# Editing a Minibinder Against a Micromonospora Peptidoglycan Binding-Like Domain

The target is a peptidoglycan binding-like domain-containing protein from Micromonospora.

Target sequence: MRFGIALALSASMLFAGTPAVASPISVNALSTCNNWRSYNGADVPSYGTNVSCVLRRGNTGKGVFQLQVTMNVCYDYVLAIQGVYPLTADSQFGPSTEKAFRAVQRAVGVTDDGVYGPTTREAMLHQGSNGTGCKWV

Starting minibinder: SREEILRLYESLQEEFRILQKERRRRRAAAAAAGAGPSGASPSDRRFERAFRRFRVFYHDFFKFLASLLLALQ

Modelled complex:
Amino acid sequence: MRFGIALALSASMLFAGTPAVASPISVNALSTCNNWRSYNGADVPSYGTNVSCVLRRGNTGKGVFQLQVTMNVCYDYVLAIQGVYPLTADSQFGPSTEKAFRAVQRAVGVTDDGVYGPTTREAMLHQGSNGTGCKWV
Amino acid sequence: SREEILRLYESLQEEFRILQKERRRRRAAAAAAGAGPSGASPSDRRFERAFRRFRVFYHDFFKFLASLLLALQ
């Protein structure tokens, strides 16, 4: 246990000193994900064929459904700690889905703003197409 | 103890957040220079390889900590 803590702290100090110039990806022009598609071997929320889309509290539909399924399959442990496992995959981005998603964002090292978008997509696992586990895309 | 494991669990989330931020910085800089998503410079390519190996370890270790927290509830 103590070995992992020491390594994590040392790595953090080294990277914390590096100037960060990365700009957040702009989501103000992105559509709401209304579907899902196979993308790089995983089932990924999409707007038509475009995986650069967003989901947030209040959204509904097939995009939300696929996000709920992915969280149940690939982040069951995260959801269980938060008391929201299993999520009802009801295609509605409600309070339980938001709580679950923010916890997944924390687990994958992104800001837990409750908004699924390109930044979180790149950081999180998605359900593999045709039952092939969980994959980064 | 459960409290110690929870602190480690949360500390690892923050450490990985810093690492993810550095990855995004390198990928954005490479894209601005017209390189592919894996970065243009040898340093960026080494970072990306190390990051991809580390996130597998991080994911597995994080699951282990989560299972301990659930067992200690």
């Amino acid at each position: 246990m103590r070995f992992g803590i020491a390594l994590a702290l040392s790595a953090s100090m080294l990277f914390a000193g590096t100037p960060a110039v990365a700009s957040p990806i702009s989501v103000n022009a992105l559509s709401t994900c209304n579907n899902w598609r196979s993308y790089n071997g995983a089932d990924v929320p999409s707007y038509g064929t475009n995986v650069s889309c967003v989901l947030r509290r209040g959204n509904t539909g097939k995009g939300v459904f696929q996000l709920q399924v992915t969280m149940n399959v690939c982040y069951d442990y995260v959801l269980a700690i938060q008391g929201v496992y299993p999520l009802t995959a009801d295609s509605q981005f409600g309070p339980s889905t938001e709580k679950a998603f923010r916890a997944v964002q924390r687990a994958v090292g992104v800001t837990d703003d409750g908004v699924y978008g390109p930044t979180t997509r790149e950081a999180m696992l998605h359900q593999g197409s045709n039952g092939t586990g969980c994959k980064w895309v | 103890s459960r409290e110690e494991i929870l602190r480690l669990y949360e500390s690892l989330q923050e450490e990985f957040r810093i690492l993810q931020k550095e990855r995004r910085r390198r990928r954005a800089a490479a894209a601005a220079a017209g390189a592919g998503p894996s970065g243009a410079s040898p340093s960026d390519r080494r970072f990306e390889r190390a990051f991809r190996r580390f996130r597998v370890f991080y994911h597995d270790f994080f699951k282990f900590l989560a299972s301990l927290l659930l067992a200690l509830q």

All structures and changes in binding described here are computational predictions, unconfirmed by measurement.

## 1. E15T and R55E

The E15T and R55E edits are predicted to compromise affinity severely and are dropped. In the binder's first helix, position 15 gives up only a marginal contact with target A8. In the second, E55 still lies against target W136 and adds a hydrogen bond to it, while binder L69 leaves target I81. Reversing the charge at 55 may be costly, but neither edit is isolated.

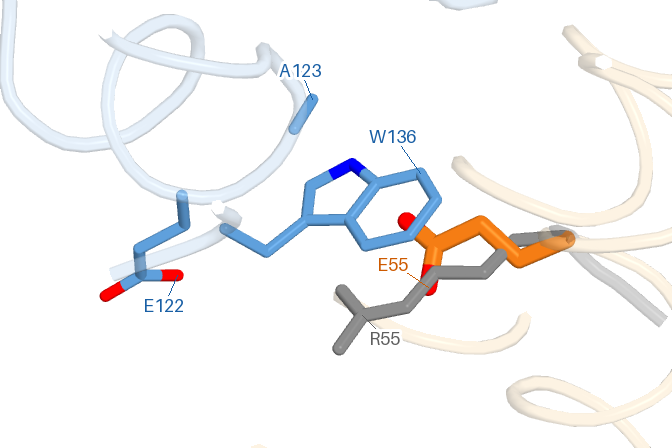
R55E near target E122, A123 and W136, with the old side chain gray, the new one orange and target residues blue. Dashes in these pictures mark polar contacts in a single prediction; the text goes by what most predictions agree on, which may be fewer bonds.

## 2. R24E and S38E

With R24E and S38E in place, the binder is predicted to match the running best, which stays. First-helix E24 retains arginine's contact with target T119, and loop position 38 remains unengaged. Binder K21 gains a hydrogen bond to target T111 as binder Q20 loses one to the target V108 backbone, so the changes may offset each other.

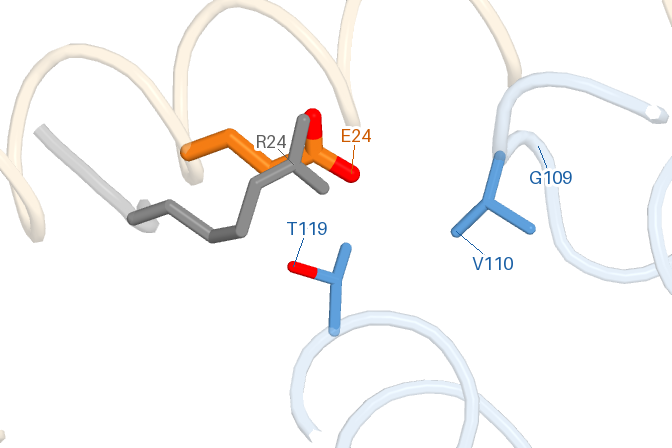
R24E with target G109, V110 and T119.

## 3. R23Y and V56Y

The R23Y, V56Y candidate looks like a large step backward in the prediction and is discarded. First-helix position 23 loses its faint contact with target E122. Second-helix Y56 meets target W136 as valine did, but the binder moves and its F62 leaves target A107. Tyrosine may fit this site less well than compact valine.

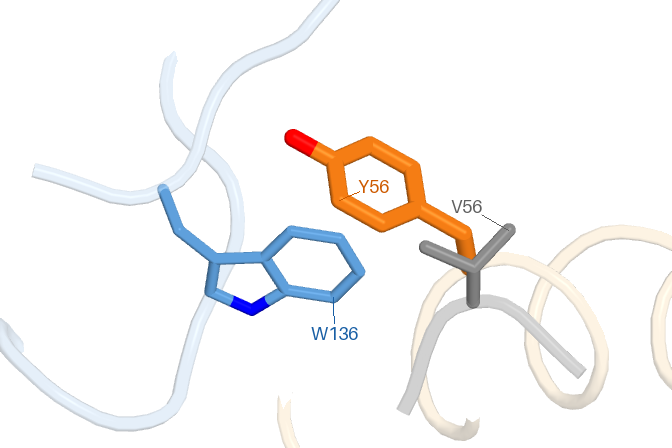
V56Y beside target W136.

## 4. Y9L, R25L and K63W

For the binder carrying Y9L, R25L and K63W, predicted association is strongly disfavored, and the running best stands. Originally, first-helix Y9 rests on target I81 and R25 on target T18 and A20, while second-helix K63 lies along target Y77. The candidate cannot be placed reliably, so its contacts offer no explanation.

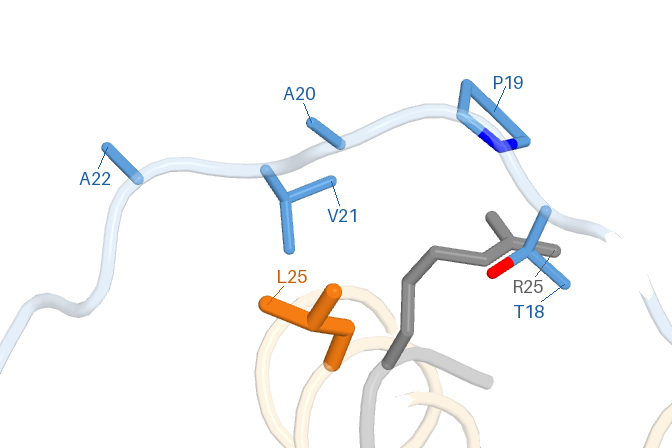
R25L with target T18, P19, A20, V21 and A22.

## 5. E15A, R24L and A66R

The E15A, R24L and A66R edits sharply reduce predicted affinity and are rejected. The arrangement of this complex is also uncertain. Binder R24 previously met target T119, and second-helix A66 sat against target Y77 and I81. A long, charged arginine plausibly crowds the space that alanine fills, although the other edits may contribute.

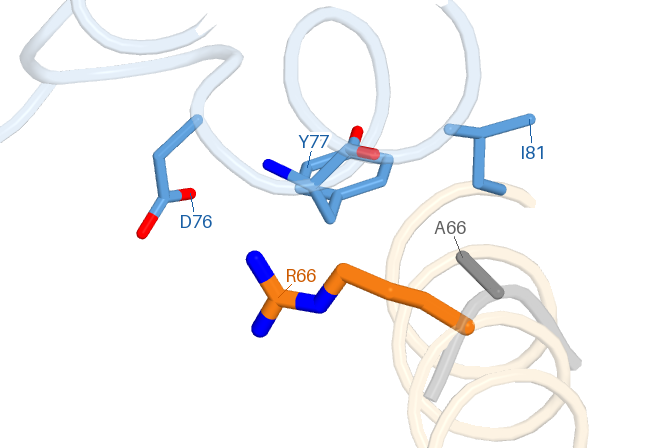
A66R laid onto the earlier design's pose, with target D76, Y77 and I81.

## 6. R25M and K63Y

With R25M and K63Y, the binder performs about as well as the running best computationally and does not replace it. Methionine gives up arginine's contacts with target T18 and A20. Binder Y63 keeps target Y77 and hydrogen-bonds to target D76, while binder S67 and L70 also reach Y77. Either these gains compensate, or R25's contacts matter little.

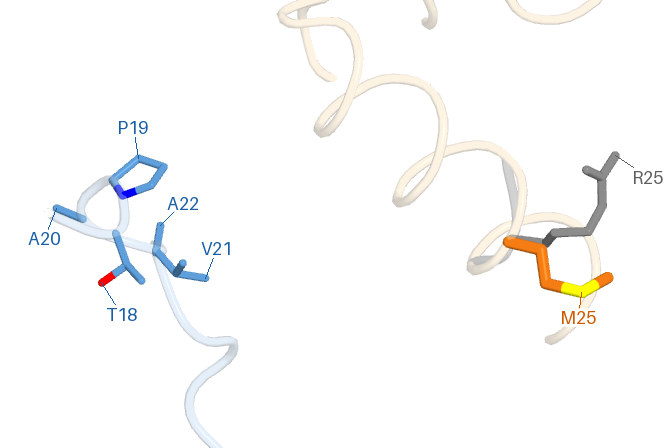
R25M with target T18, P19, A20, V21 and A22.

## 7. Q13E, E15L and R55Y

The candidate with Q13E, E15L and R55Y is a substantial predicted setback and is set aside. First-helix E13 keeps target R106, and L15 is unengaged. Binder Y55 retains target W136, reaches L125 and hydrogen-bonds to Y75. However, binder V56 leaves W136, and binder Y58 loses its hydrogen bond to the target A107 backbone. The new contacts may come at the expense of the second helix's original seating.

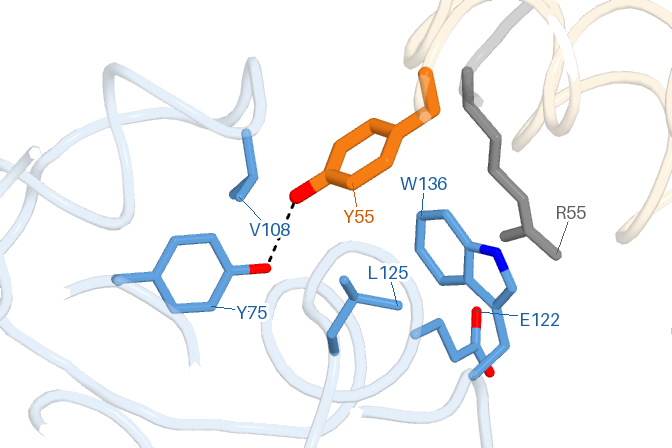
R55Y among target Y75, V108, E122, L125 and W136.

## 8. Q13R, R17A and Q20E

For the binder carrying Q13R, R17A and Q20E, all in the first helix, modelled association is less favorable, so none is retained. Binder R13 adds target A107 to its contact with R106, although this brings like charges together. Positions 17 and 20 still touch target G109, but E20 loses the hydrogen bond to the V108 backbone. Unlike glutamine, charged glutamate cannot donate to a carbonyl, which may contribute.

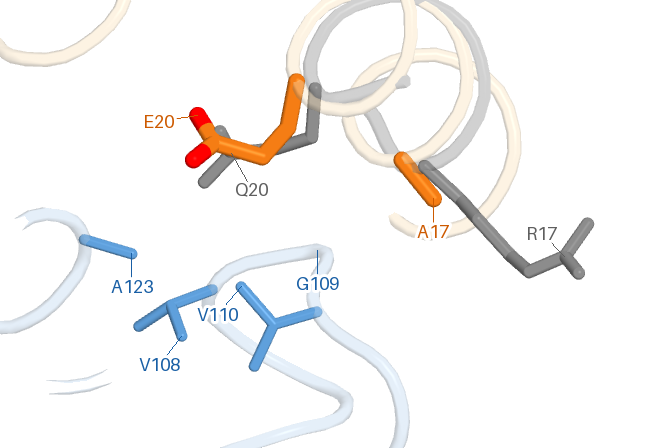
Q20E and R17A, with the old binder laid onto the new pose, near target V108, G109, V110 and A123.

## 9. E15I, R24E and K63P

The E15I, R24E and K63P edits greatly weaken predicted binding and are abandoned. Binder I15 is unengaged, E24 only grazes target T119, and P63 still meets target Y77. Binder R23 gains a salt bridge to target E122, but V56 leaves target W136. Since R24E was tolerated earlier, suspicion falls on proline, which disrupts helical hydrogen bonding.

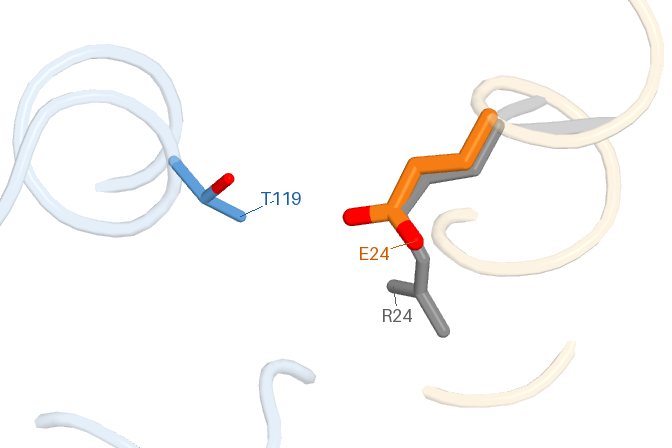
R24E near target T119, with the old binder laid onto the new pose.

## 10. E15M and R17Q

With E15M and R17Q in place, the binder is expected to equal the running best, which is kept. Position 15 loses its slight touch on target A8, and Q17 lies against target G109 as arginine did. Neither original charge appears essential.

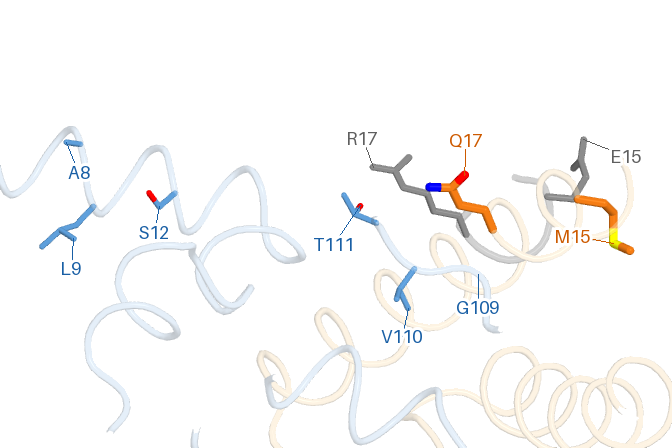
R17Q and E15M with target A8, L9, S12, G109, V110 and T111.

## 11. F16I and I18R

The F16I, I18R candidate appears neutral in the prediction and is not adopted. First-helix I16 preserves phenylalanine's contact with target V108, and position 18 stays off the interface. Although binder Q13 leaves target R106 and L69 leaves target I81, an aliphatic side chain seems sufficient against this valine.

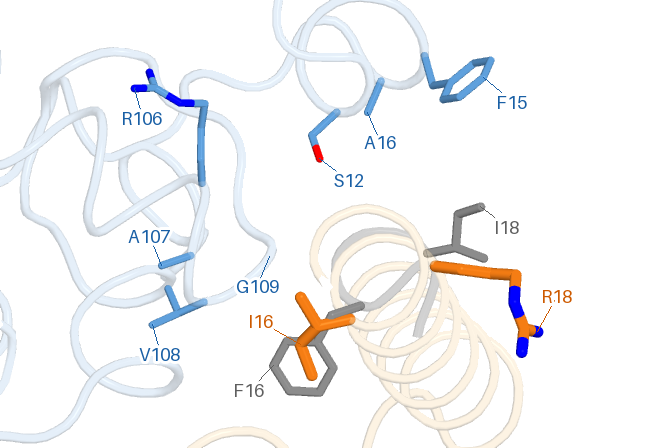
F16I and I18R with target S12, F15, A16, R106, A107, V108 and G109.

## 12. A35I, G36S and V56S

For the binder carrying A35I, G36S and V56S, computed association is far less favorable, and the edits are dropped. The two loop positions engage the target neither before nor after. Small, polar S56 scarcely reaches target W136, and binder L69 loses target I81. Together with V56Y, this suggests that valine's size and nonpolar surface suit the tryptophan, though altered loop flexibility could also matter.

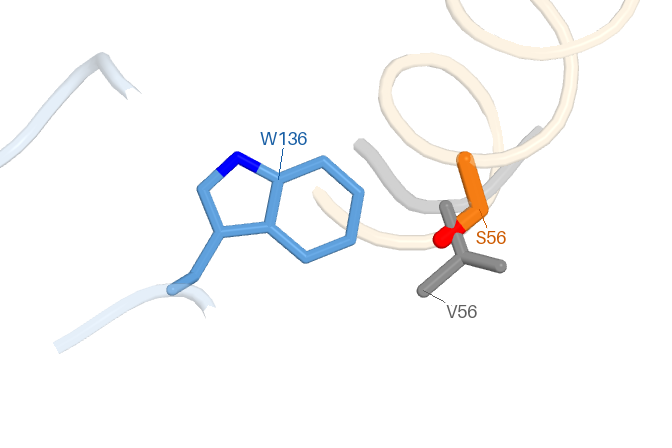
V56S beside target W136.

## 13. Q13E and L69H

The Q13E and L69H edits lower predicted affinity and are not kept. Binder E13 maintains contact with target R106, whereas H69, late in the second helix, only brushes target I81. The more polar histidine is probably a poorer partner for isoleucine than leucine is.

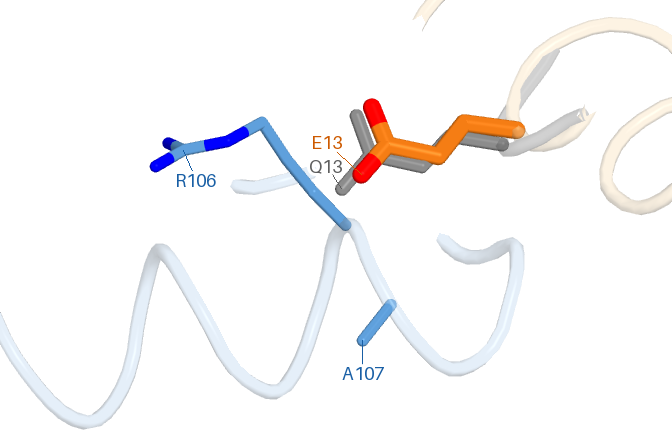
Q13E near target R106 and A107, with the old binder laid onto the new pose.

## 14. E15K and L70K

With E15K and L70K in place, the binder is predicted to underperform the running best, which remains. Neither lysine holds a lasting contact. Position 15 had little to lose, but second-helix L70 covered target A80 and I81, so uncovering this hydrophobic patch is the likelier cause.

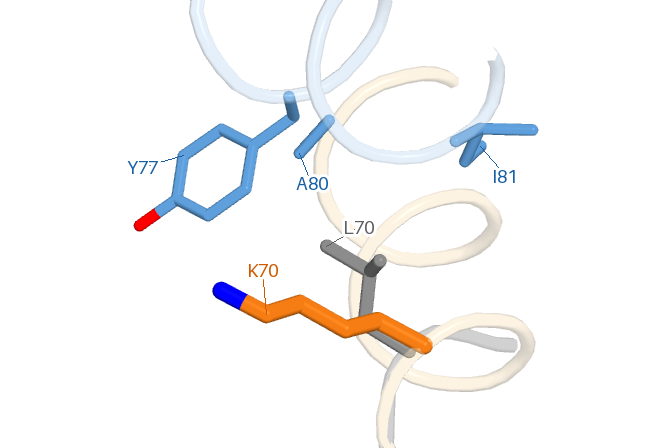
L70K with target Y77, A80 and I81.

## 15. L19T and L70F

The L19T, L70F candidate represents a large predicted decline and is discarded. First-helix position 19 loses a weak contact with target F15. Binder F70 retains target A80 but, like lysine, misses I81. Hydrophobicity alone may therefore be insufficient, with leucine's branched shape fitting better.

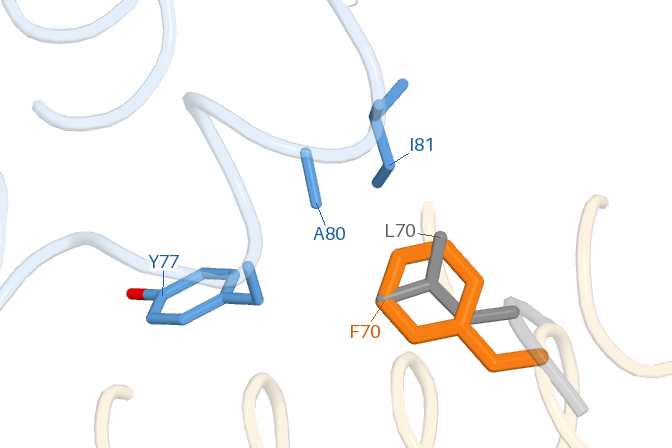
L70F near target Y77, A80 and I81, with the old binder laid onto the new pose.

## 16. L12M and F54L

For the binder carrying L12M and F54L, predicted association is favored, and it becomes the running best. Neither first-helix position 12 nor second-helix position 54 engages the target before or after. The binder resettles, its F16 gaining target G109 and its Y58 losing the hydrogen bond to target A107. The contacts do not explain the gain, which may arise within the binder.

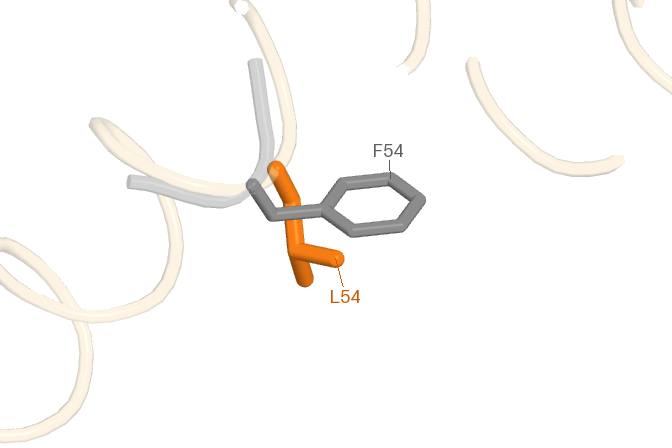
F54L, with no target residue close enough to be drawn.

## 17. Q13E, L54Q and F62M

The Q13E, L54Q and F62M edits boost predicted affinity over the new running best and are carried forward. Binder E13 now meets target A107 as well as R106, whose charge it complements. Q54 stays off the interface, while second-helix M62 gives up target A107 and lightly touches Y77. Binder Y58 regains its hydrogen bond to A107, and F16 releases target G109. No single edit earns the credit, particularly as Q13E also appeared in two poorer candidates.

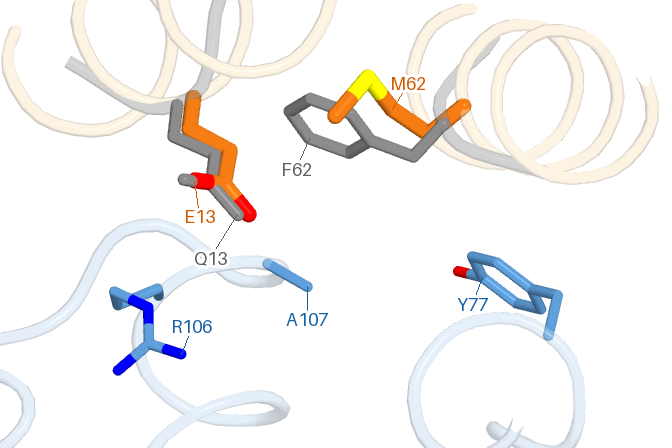
Q13E and F62M with target Y77, R106 and A107.

## What the predictions favor

The best design overall carries L12M, Q13E, F54Q and F62M relative to the start, and its interface is predicted with confidence.

Final sequence: SREEILRLYESMEEEFRILQKERRRRRAAAAAAGAGPSGASPSDRRFERAFRRQRVFYHDFMKFLASLLLALQ

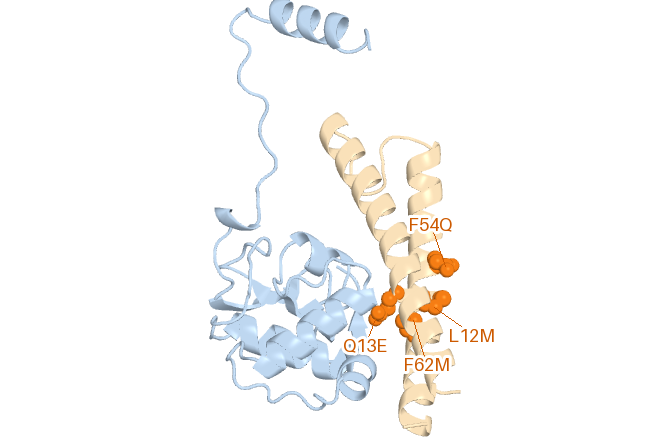
The final complex, with the target pale blue, the binder pale orange and side chains that differ from the start as orange spheres.

The predictions favor nonpolar coverage of target Y77, A80 and I81, with a small alanine at binder position 66, leucines at 69 and 70, and Y9 alongside. Binder H59 hydrogen-bonds to Y77 and touches target L125, while K63 can apparently give way to tyrosine. At target W136, the preferred pair is binder R55 and a compact V56.

Along target R106 to G109, the modelled interface uses binder E13, a hydrophobic residue at 16, and backbone hydrogen bonds from Q20 and Y58. Binder positions 15, 17, 24 and 25 each tolerate some substitution, and positions off the interface also merit exploration.

Because every candidate combines edits, the cautions are inferences. The predictions argue against proline within the second helix, arginine at 66, polar residues at 69 or 70, phenylalanine at 70, and replacing R55 or V56, even when a replacement adds contacts.